The target was the xRRM domain of the mouse Lupus La protein homolog.

Target sequence: EGKMGCLLKFSGDLDDQTCREDLHFLFSNHGEIKWVDFARGAKEGIILFKEKAKEALEKARNANNGNLLLRNKKVTWKVLEGHAEKEALKKITDDQQESLNKWKSKGGHAGGRFKGSHVFT

Starting minibinder: SLLDEYLKYKAEEFGNEKVYPIFRKLVTGQKLTEEEIAIIRKLRRENDANSFYEMKYISKQLQ

Folding the sequences together gives this model.
């Protein structure tokens, strides 16, 4: 379940080696991350925090003297609101539900029939 | 259980089914030792961090 004010968008001329772990590392002591919507090579992404994104952002900035860099590149940080927030939450929730459905499909039908088939348990 | 089967599947997906107990601690909210945290951090760096967020989400649904 997503909460309001928990989405942080980042964008910029990102280093092409930037990956989701860079975002996790940058914010790990400032807010628990539930999801990162970002693909390597992209120039923008969205972080879903467990709590308010503004708090995590402020803490991260304070720990870095106000200059929060992503792999030594400046990025624009924006806490999502309104329509953009709702759309992003829906996409993330749909992705999470799709992941659950895919696993259930593998384990629910075929997996249930053979979950002990080749390894006796 | 389905949870244990899923976590063992995820551990094997990362190429190391021996980390299954660490994954179980992670998704059930138990404290990790500094060594266990380092292992998780390494796995996230070598793989996709969303795999861990996905694991926590799905594990909650399976409990």
């Amino acid at each position: 379940e997503g909460k309001m004010g928990c989405l942080l968008k980042f964008s910029g001329d990102l280093d092409d080696q930037t990956c989701r772990e860079d975002l996790h590392f940058l914010f790990s002591n400032h807010g628990e991350i539930k999801w990162v919507d970002f693909a390597r090579g992209a120039k923008e992404g969205i972080i879903l925090f467990k709590e308010k994104a503004k708090e995590a952002l402020e803490k991260a900035r304070n720990a870095n003297n106000g200059n929060l860099l992503l792999r030594n590149k400046k990025v624009t940080w924006k806490v999502l609101e309104g329509h953009a927030e709702k759309e992003a939450l829906k996409k993330i929730t749909d992705d999470q539900q799709e992941s659950l459905n895919k696993w259930k499909s593998k384990g629910g039908h075929a997996g249930g029939r053979f979950k002990g088939s080749h390894v006796f348990t | 259980s389905l949870l244990d089967e899923y976590l063992k599947y995820k551990a094997e997906e990362f190429g190391n089914e021996k980390v299954y107990p660490i994954f179980r601690k992670l998704v059930t909210g138990q404290k990790l030792t500094e060594e266990e945290i380092a292992i998780i951090r390494k796995l996230r760096r070598e793989n996709d961090a969303n795999s861990f967020y996905e694991m926590k989400y799905i594990s909650k649904q399976l409990q």

All structures were computed, and each effect rests on a model's assessment of the predicted interface, with nothing measured.

## Mutant 1: E5K+Y53D+E54N

Binder Tyr53 hydrogen-bonded to target His24 and lay against Ile33, Lys34 and Trp35. Binder Glu54 hydrogen-bonded to target Ser99, while Glu5 had no regular partner. Placed in the starting design, E5K+Y53D+E54N shifted predicted binding unfavorably. No reliable binding arrangement emerged. Losing the aromatic ring was a plausible cause, but the substitutions were not separated.

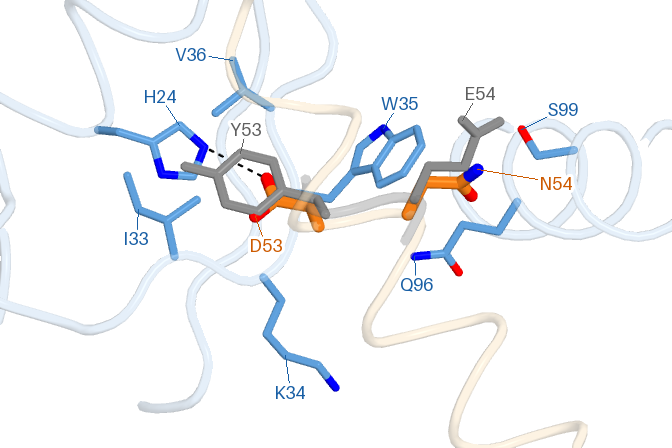
Y53D and E54N near target His24, Trp35 and Ser99, with old side chains gray, new ones orange and target residues blue. These views use one predicted model apiece and draw its polar contacts as dashes; the description keeps to bonds found in a majority of the models.

## Mutant 2: Y57S

Binder Tyr57 rested on target Gln96 and hydrogen-bonded to Gln97. In the Y57S variant, the modelled hold on the target was weaker. The binder's placement became uncertain, perhaps because serine was too short to reach this target helix.

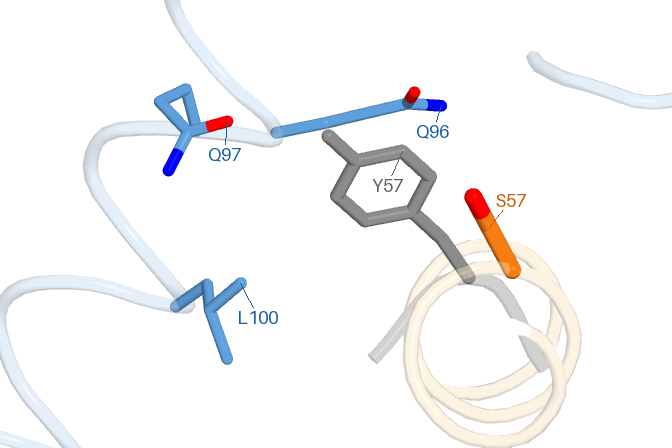
Y57S beside target Gln96, Gln97 and Leu100.

## Mutant 3: D48Q+Y53I

Binder Asp48 formed a salt bridge with target Arg20, and binder Tyr53 spanned target His24 and the Trp35 strand. D48Q+Y53I was predicted to disfavor binding. The complex was too uncertain to yield contacts; removing either the charge or the ring could have been responsible.

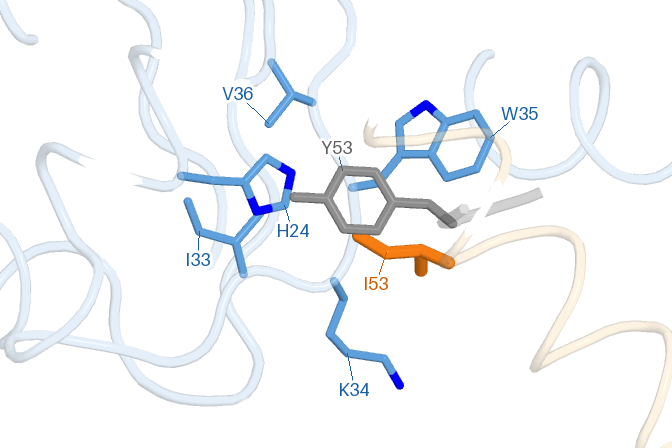
Y53I with target His24 and Ile33 through Val36.

## Mutant 4: A49Y

Ala49, in a binder loop, touched target Arg20. A49Y left computed binding about where it was and was not kept. The tyrosine only grazed Arg20, suggesting that extra bulk found little useful surface there.

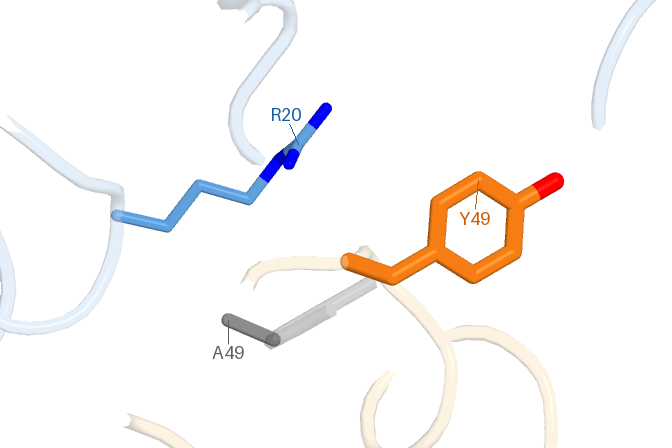
A49Y near target Arg20, with the old binder overlaid on the new pose.

## Mutant 5: A49D

The same binder Ala49, against target Arg20, became aspartate. In this variant the predicted hold was much stronger, making it the running best. The Asp49 backbone hydrogen-bonded to Arg20, and neighboring binder Asp48 gained contact with target Cys19 and a hydrogen bond to the Arg20 backbone. A negative charge near the arginine, which neither alanine nor tyrosine offered, may have helped seat the loop.

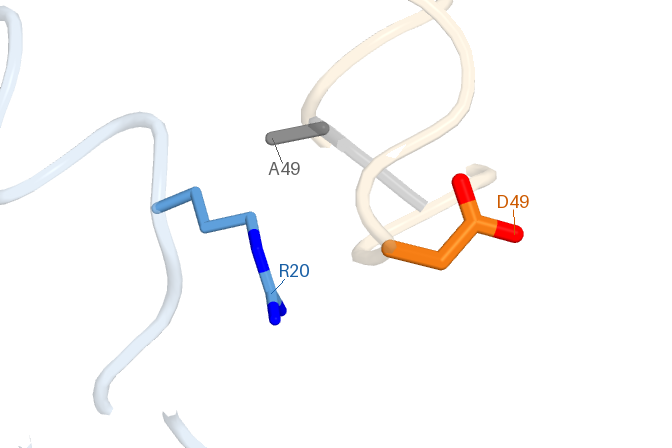
A49D near target Arg20, with the old binder overlaid on the new pose.

## Mutant 6: L2I+R41K+E54I

Binder Leu2 touched target His109, binder Arg41 paired with target Glu21, and binder Glu54 met target Trp35 and Ser99. L2I+R41K+E54I had a roughly neutral influence on predicted binding and was dropped. Ile2 reached target Trp103 and Gly111 as well, while Lys41 and Ile54 kept their partners without the former salt bridge and hydrogen bond. Added packing may have offset these polar losses.

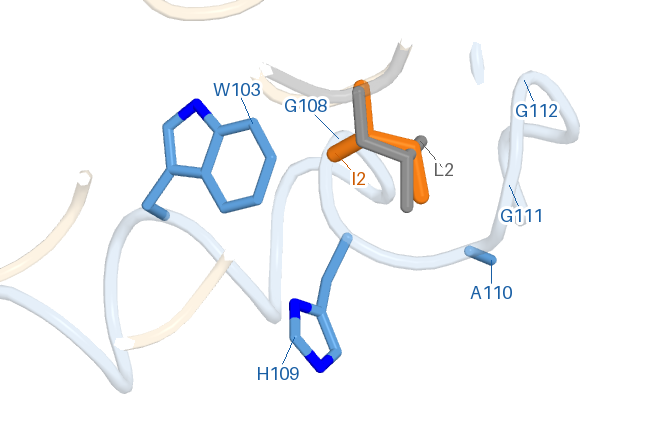
L2I with target Trp103 and Gly108 through Gly112.

## Mutant 7: E5K+R45E+E54N

Binder Arg45 lay against target Cys19 and Glu21 and formed a salt bridge with Asp22, though near the like-charged Arg71. Binder Glu5 brushed target Trp103, and binder Glu54 hydrogen-bonded to target Ser99. In the running best, E5K+R45E+E54N shifted modelled binding very unfavorably. No dependable docking remained. Repulsion between Glu45 and the acidic target pair was plausible, although the other substitutions had also appeared in mutant 1.

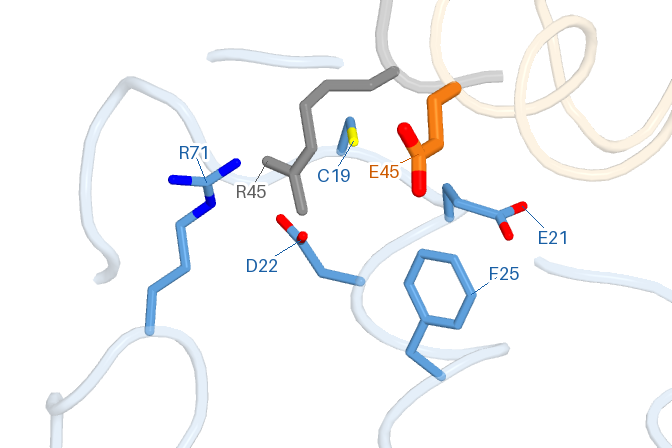
R45E among target Cys19, Glu21, Asp22 and Arg71.

## Mutant 8: L2E+Q30E+I58V

Binder Leu2 touched target His109, binder Ile58 covered target Ser99, Leu100 and Trp103, and Gln30, in a binder loop, had no lasting contact. The L2E+Q30E+I58V variant had a stronger predicted hold and became the running best. Glu2 hydrogen-bonded to Trp103, while the smaller Val58 kept Ser99 and Leu100. Either the new bond or a snugger fit may have helped, but no substitution was isolated.

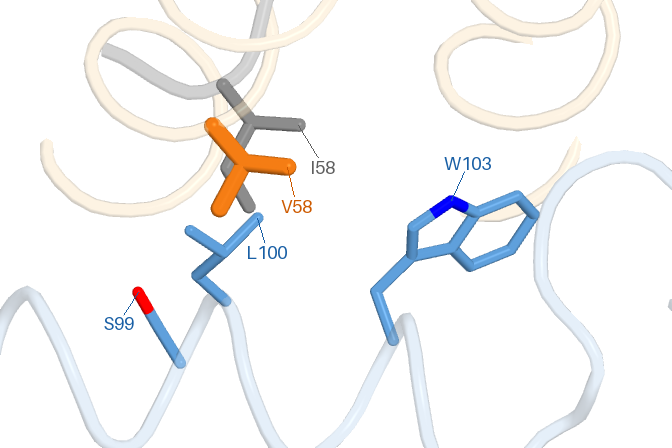
I58V against target Ser99, Leu100 and Trp103.

## Mutant 9: Y20A

Tyr20, in the binder's second helix, made no consistent target contact. Y20A disfavored computed binding. Ala20 made none either, and binder Lys56 lost its salt bridge to target Glu32 amid other shifts. The ring may have supported the binder's own fold.

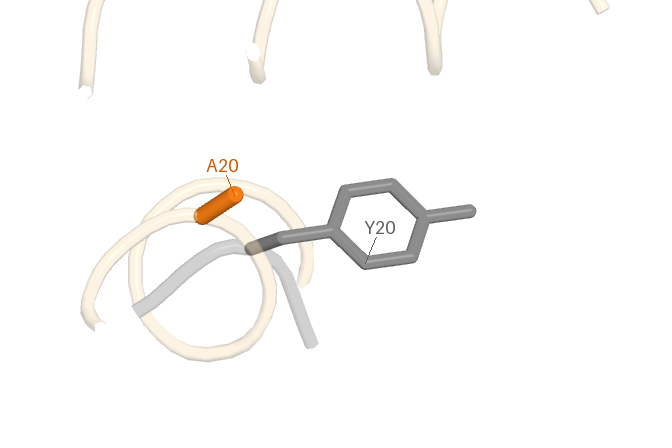
Y20A, with no target residue close enough to draw.

## Mutant 10: Y6N+V58N+L62M

Binder Tyr6 and Leu62 both leaned on target Trp103, and binder Val58 on target Ser99 and Leu100. Added to the running best, Y6N+V58N+L62M sharply reduced predicted binding. The binder could not be placed reliably. Two polar asparagines probably suited this hydrophobic patch poorly, though individual effects were unresolved.

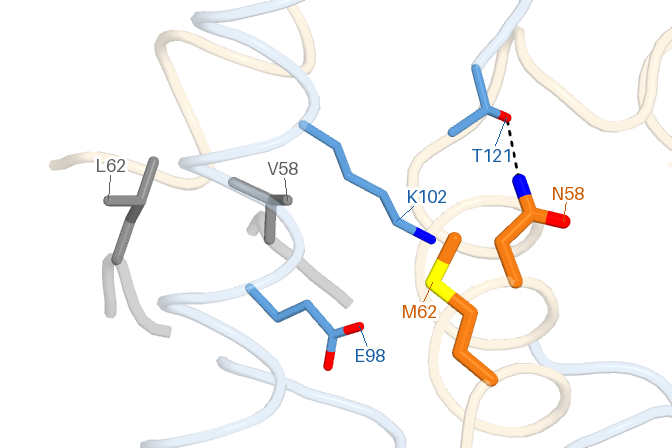
V58N and L62M with target Glu98, Lys102 and Thr121, the old binder overlaid on the new pose.

## Mutant 11: Y53D

Binder Tyr53 contacted target Arg20, Lys34, Trp35 and Val36 and hydrogen-bonded to His24. With Y53D alone, the modelled hold was weaker. Asp53 still touched Trp35 and hydrogen-bonded to His24 and the Val36 backbone, so polar bonds apparently could not replace the ring's broad packing.

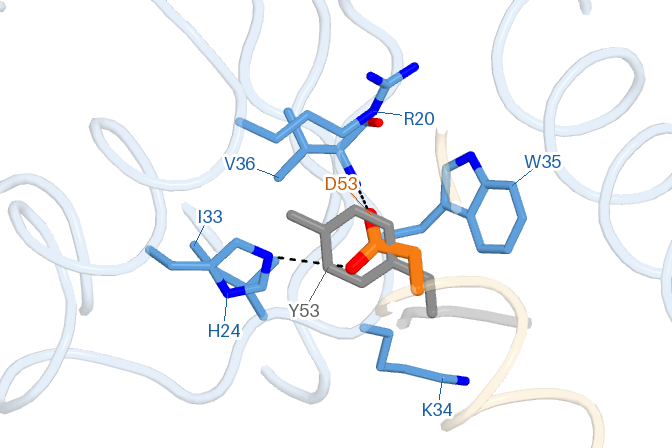
Y53D among target Arg20, His24, Trp35 and Val36.

## Mutant 12: E17D+I39T

Glu17 and Ile39, in the binder's second and third helices, lacked regular target partners. E17D+I39T had little influence on predicted binding and was not retained. Neither new residue engaged the target, which probably explained the tolerance.

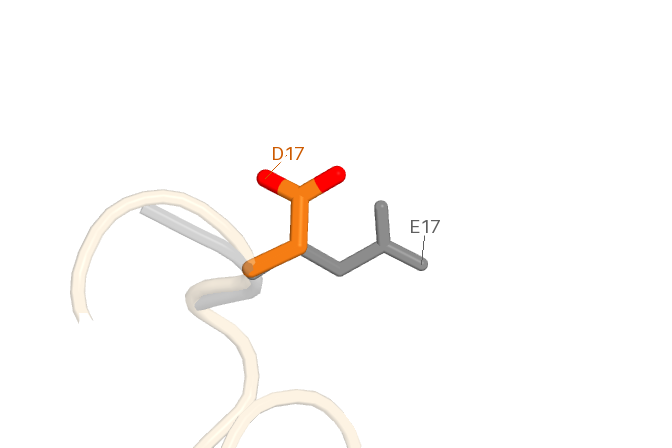
E17D, with no target residue in drawing range.

## Mutant 13: K8R+S59T

Neither Lys8, in the binder's first helix, nor Ser59, in its fourth, consistently touched the target. K8R+S59T shifted computed binding unfavorably from the running best. The replacements also stayed off the target, but binder Tyr53 lost packing against target Arg20 and His24, suggesting an indirect effect.

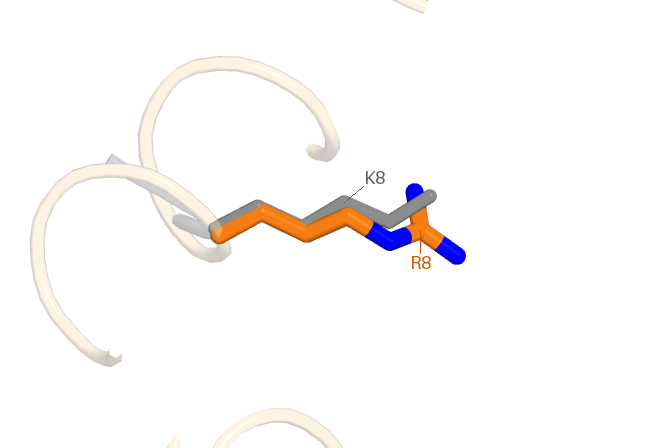
K8R, with no target residue near enough to show.

## Mutant 14: E2Y+D48W+V58H

Binder Glu2 hydrogen-bonded to target Trp103, binder Asp48 formed salt bridges with target Arg20 and Arg40, and binder Val58 met target Ser99 and Leu100. In the E2Y+D48W+V58H variant, the predicted hold was much weaker. The binder moved: Tyr2 touched target His109, Trp48 lacked both salt bridges, and His58 reached target Gln96. Lost charge and added bulk could both have contributed.

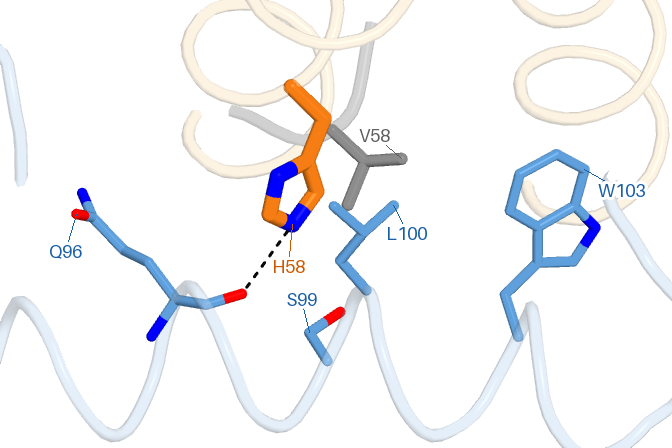
V58H with target Gln96, Ser99, Leu100 and Trp103.

## Mutant 15: K8R

Binder Lys8, without a stable target partner, was changed alone. K8R was essentially neutral for modelled binding and was not adopted here. Arg8 found no partner either. The loss in mutant 13 therefore seemed to involve S59T, alone or in combination.

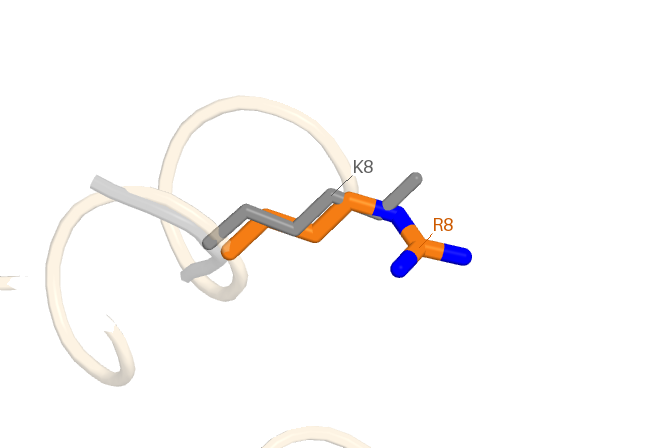
K8R, with no target residue close enough to draw.

## Mutant 16: Y6F+V58Q

Binder Tyr6 lay on target Trp103, and binder Val58 on target Ser99 and Leu100. Placed in the running best, Y6F+V58Q greatly lowered predicted binding. Phe6 kept its contact, whereas Gln58 retained only Leu100. The longer, polar glutamine was a plausible cause, but loss of the tyrosine hydroxyl could not be excluded.

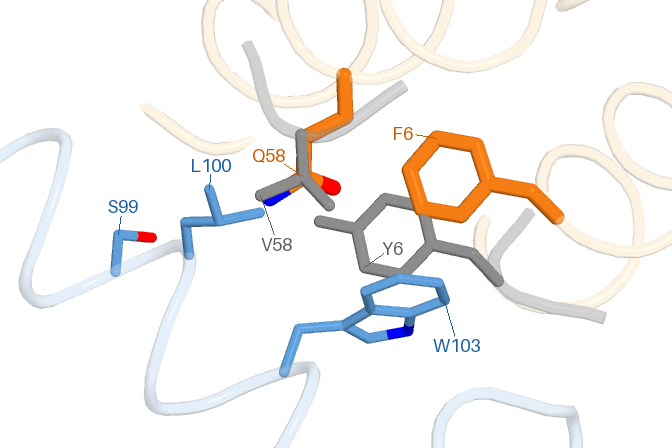
V58Q and Y6F around target Ser99, Leu100 and Trp103.

## Mutant 17: Q61V

Gln61, near the end of the binder's fourth helix, touched target Leu100. In the Q61V variant, the computed hold was weaker. Val61 still touched Leu100, so local contacts did not explain the loss; valine's lower helix propensity might have mattered.

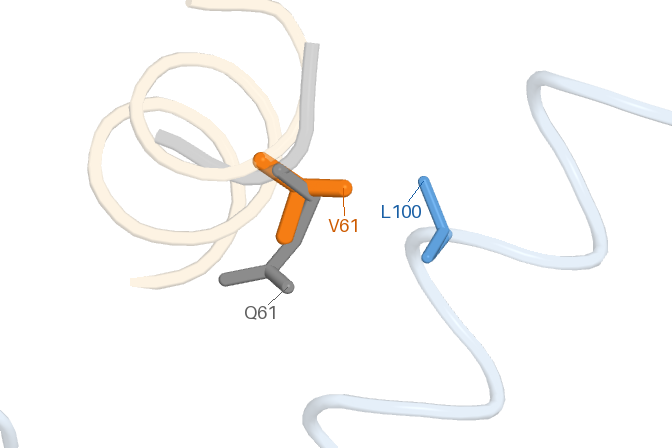
Q61V beside target Leu100.

## Mutant 18: K8R+K56L

Binder Lys56 formed a salt bridge with target Glu32, while binder Lys8 had no regular contact. K8R+K56L favored predicted binding, and both substitutions entered the running best. Neither new residue steadily touched the target, but binder Arg45 and Asp48 gained contacts with target Arg40 as Asp48 lost its salt bridge to target Arg20. Since K8R alone had been neutral, K56L probably drove the gain, indirectly and perhaps with help from Arg8.

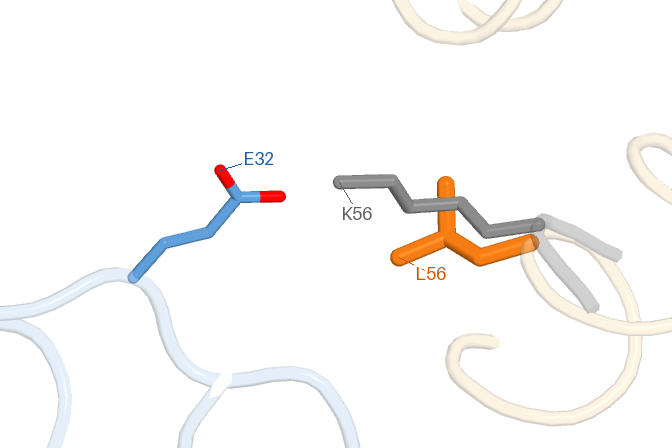
K56L with target Glu32.

## Mutant 19: V58M

Binder Val58 sat against target Ser99 and Leu100. In the running best, V58M shifted predicted binding very unfavorably. Met58 kept both contacts and reached target Trp103, while binder Glu5 lost Trp103 and binder Asp49 lost its backbone bond to target Arg20. The original isoleucine had also reached Trp103, so methionine's long, unbranched shape seemed a likelier problem than that contact.

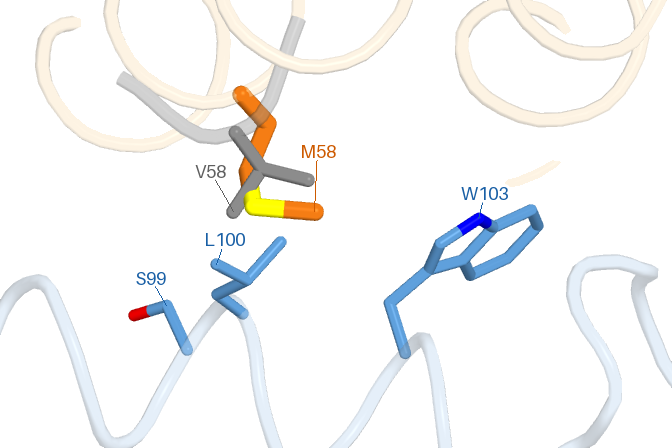
V58M against target Ser99, Leu100 and Trp103.

## Final design and target preferences

The overall best carried L2E+K8R+Q30E+A49D+K56L+I58V and was predicted to bind far better than the starting design.

Final sequence: SELDEYLRYKAEEFGNEKVYPIFRKLVTGEKLTEEEIAIIRKLRRENDDNSFYEMLYVSKQLQ

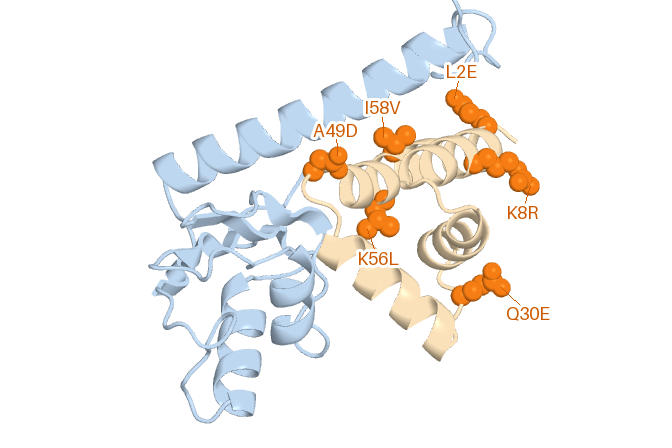
The whole final complex, with the target pale blue, the binder pale orange and side chains differing from the start as orange spheres.

The predictions favored an acidic binder loop, Asp48 and Asp49, facing target Arg20 and Arg40; A49D gave the only large gain in a single step. Nearby, binder Arg41, Arg44 and Arg45 surrounded target Glu21. Tyrosine was preferred at binder position 53, across target His24 and Trp35, and at 57, against target Gln96. Binder Glu2, Glu5, Tyr6, Tyr9 and Leu62 gathered around target Trp103. Target Leu100 was best served by binder Gln61 and a compact, beta-branched hydrophobic residue such as valine at 58.

The predictions argued against long or polar side chains at binder position 58, valine at 61, and removing the rings at 53, 57 or even the noncontacting position 20. Reversing the charge at 45, removing it at 48 and placing threonine at 59 also looked unfavorable, although that evidence came only from combined substitutions.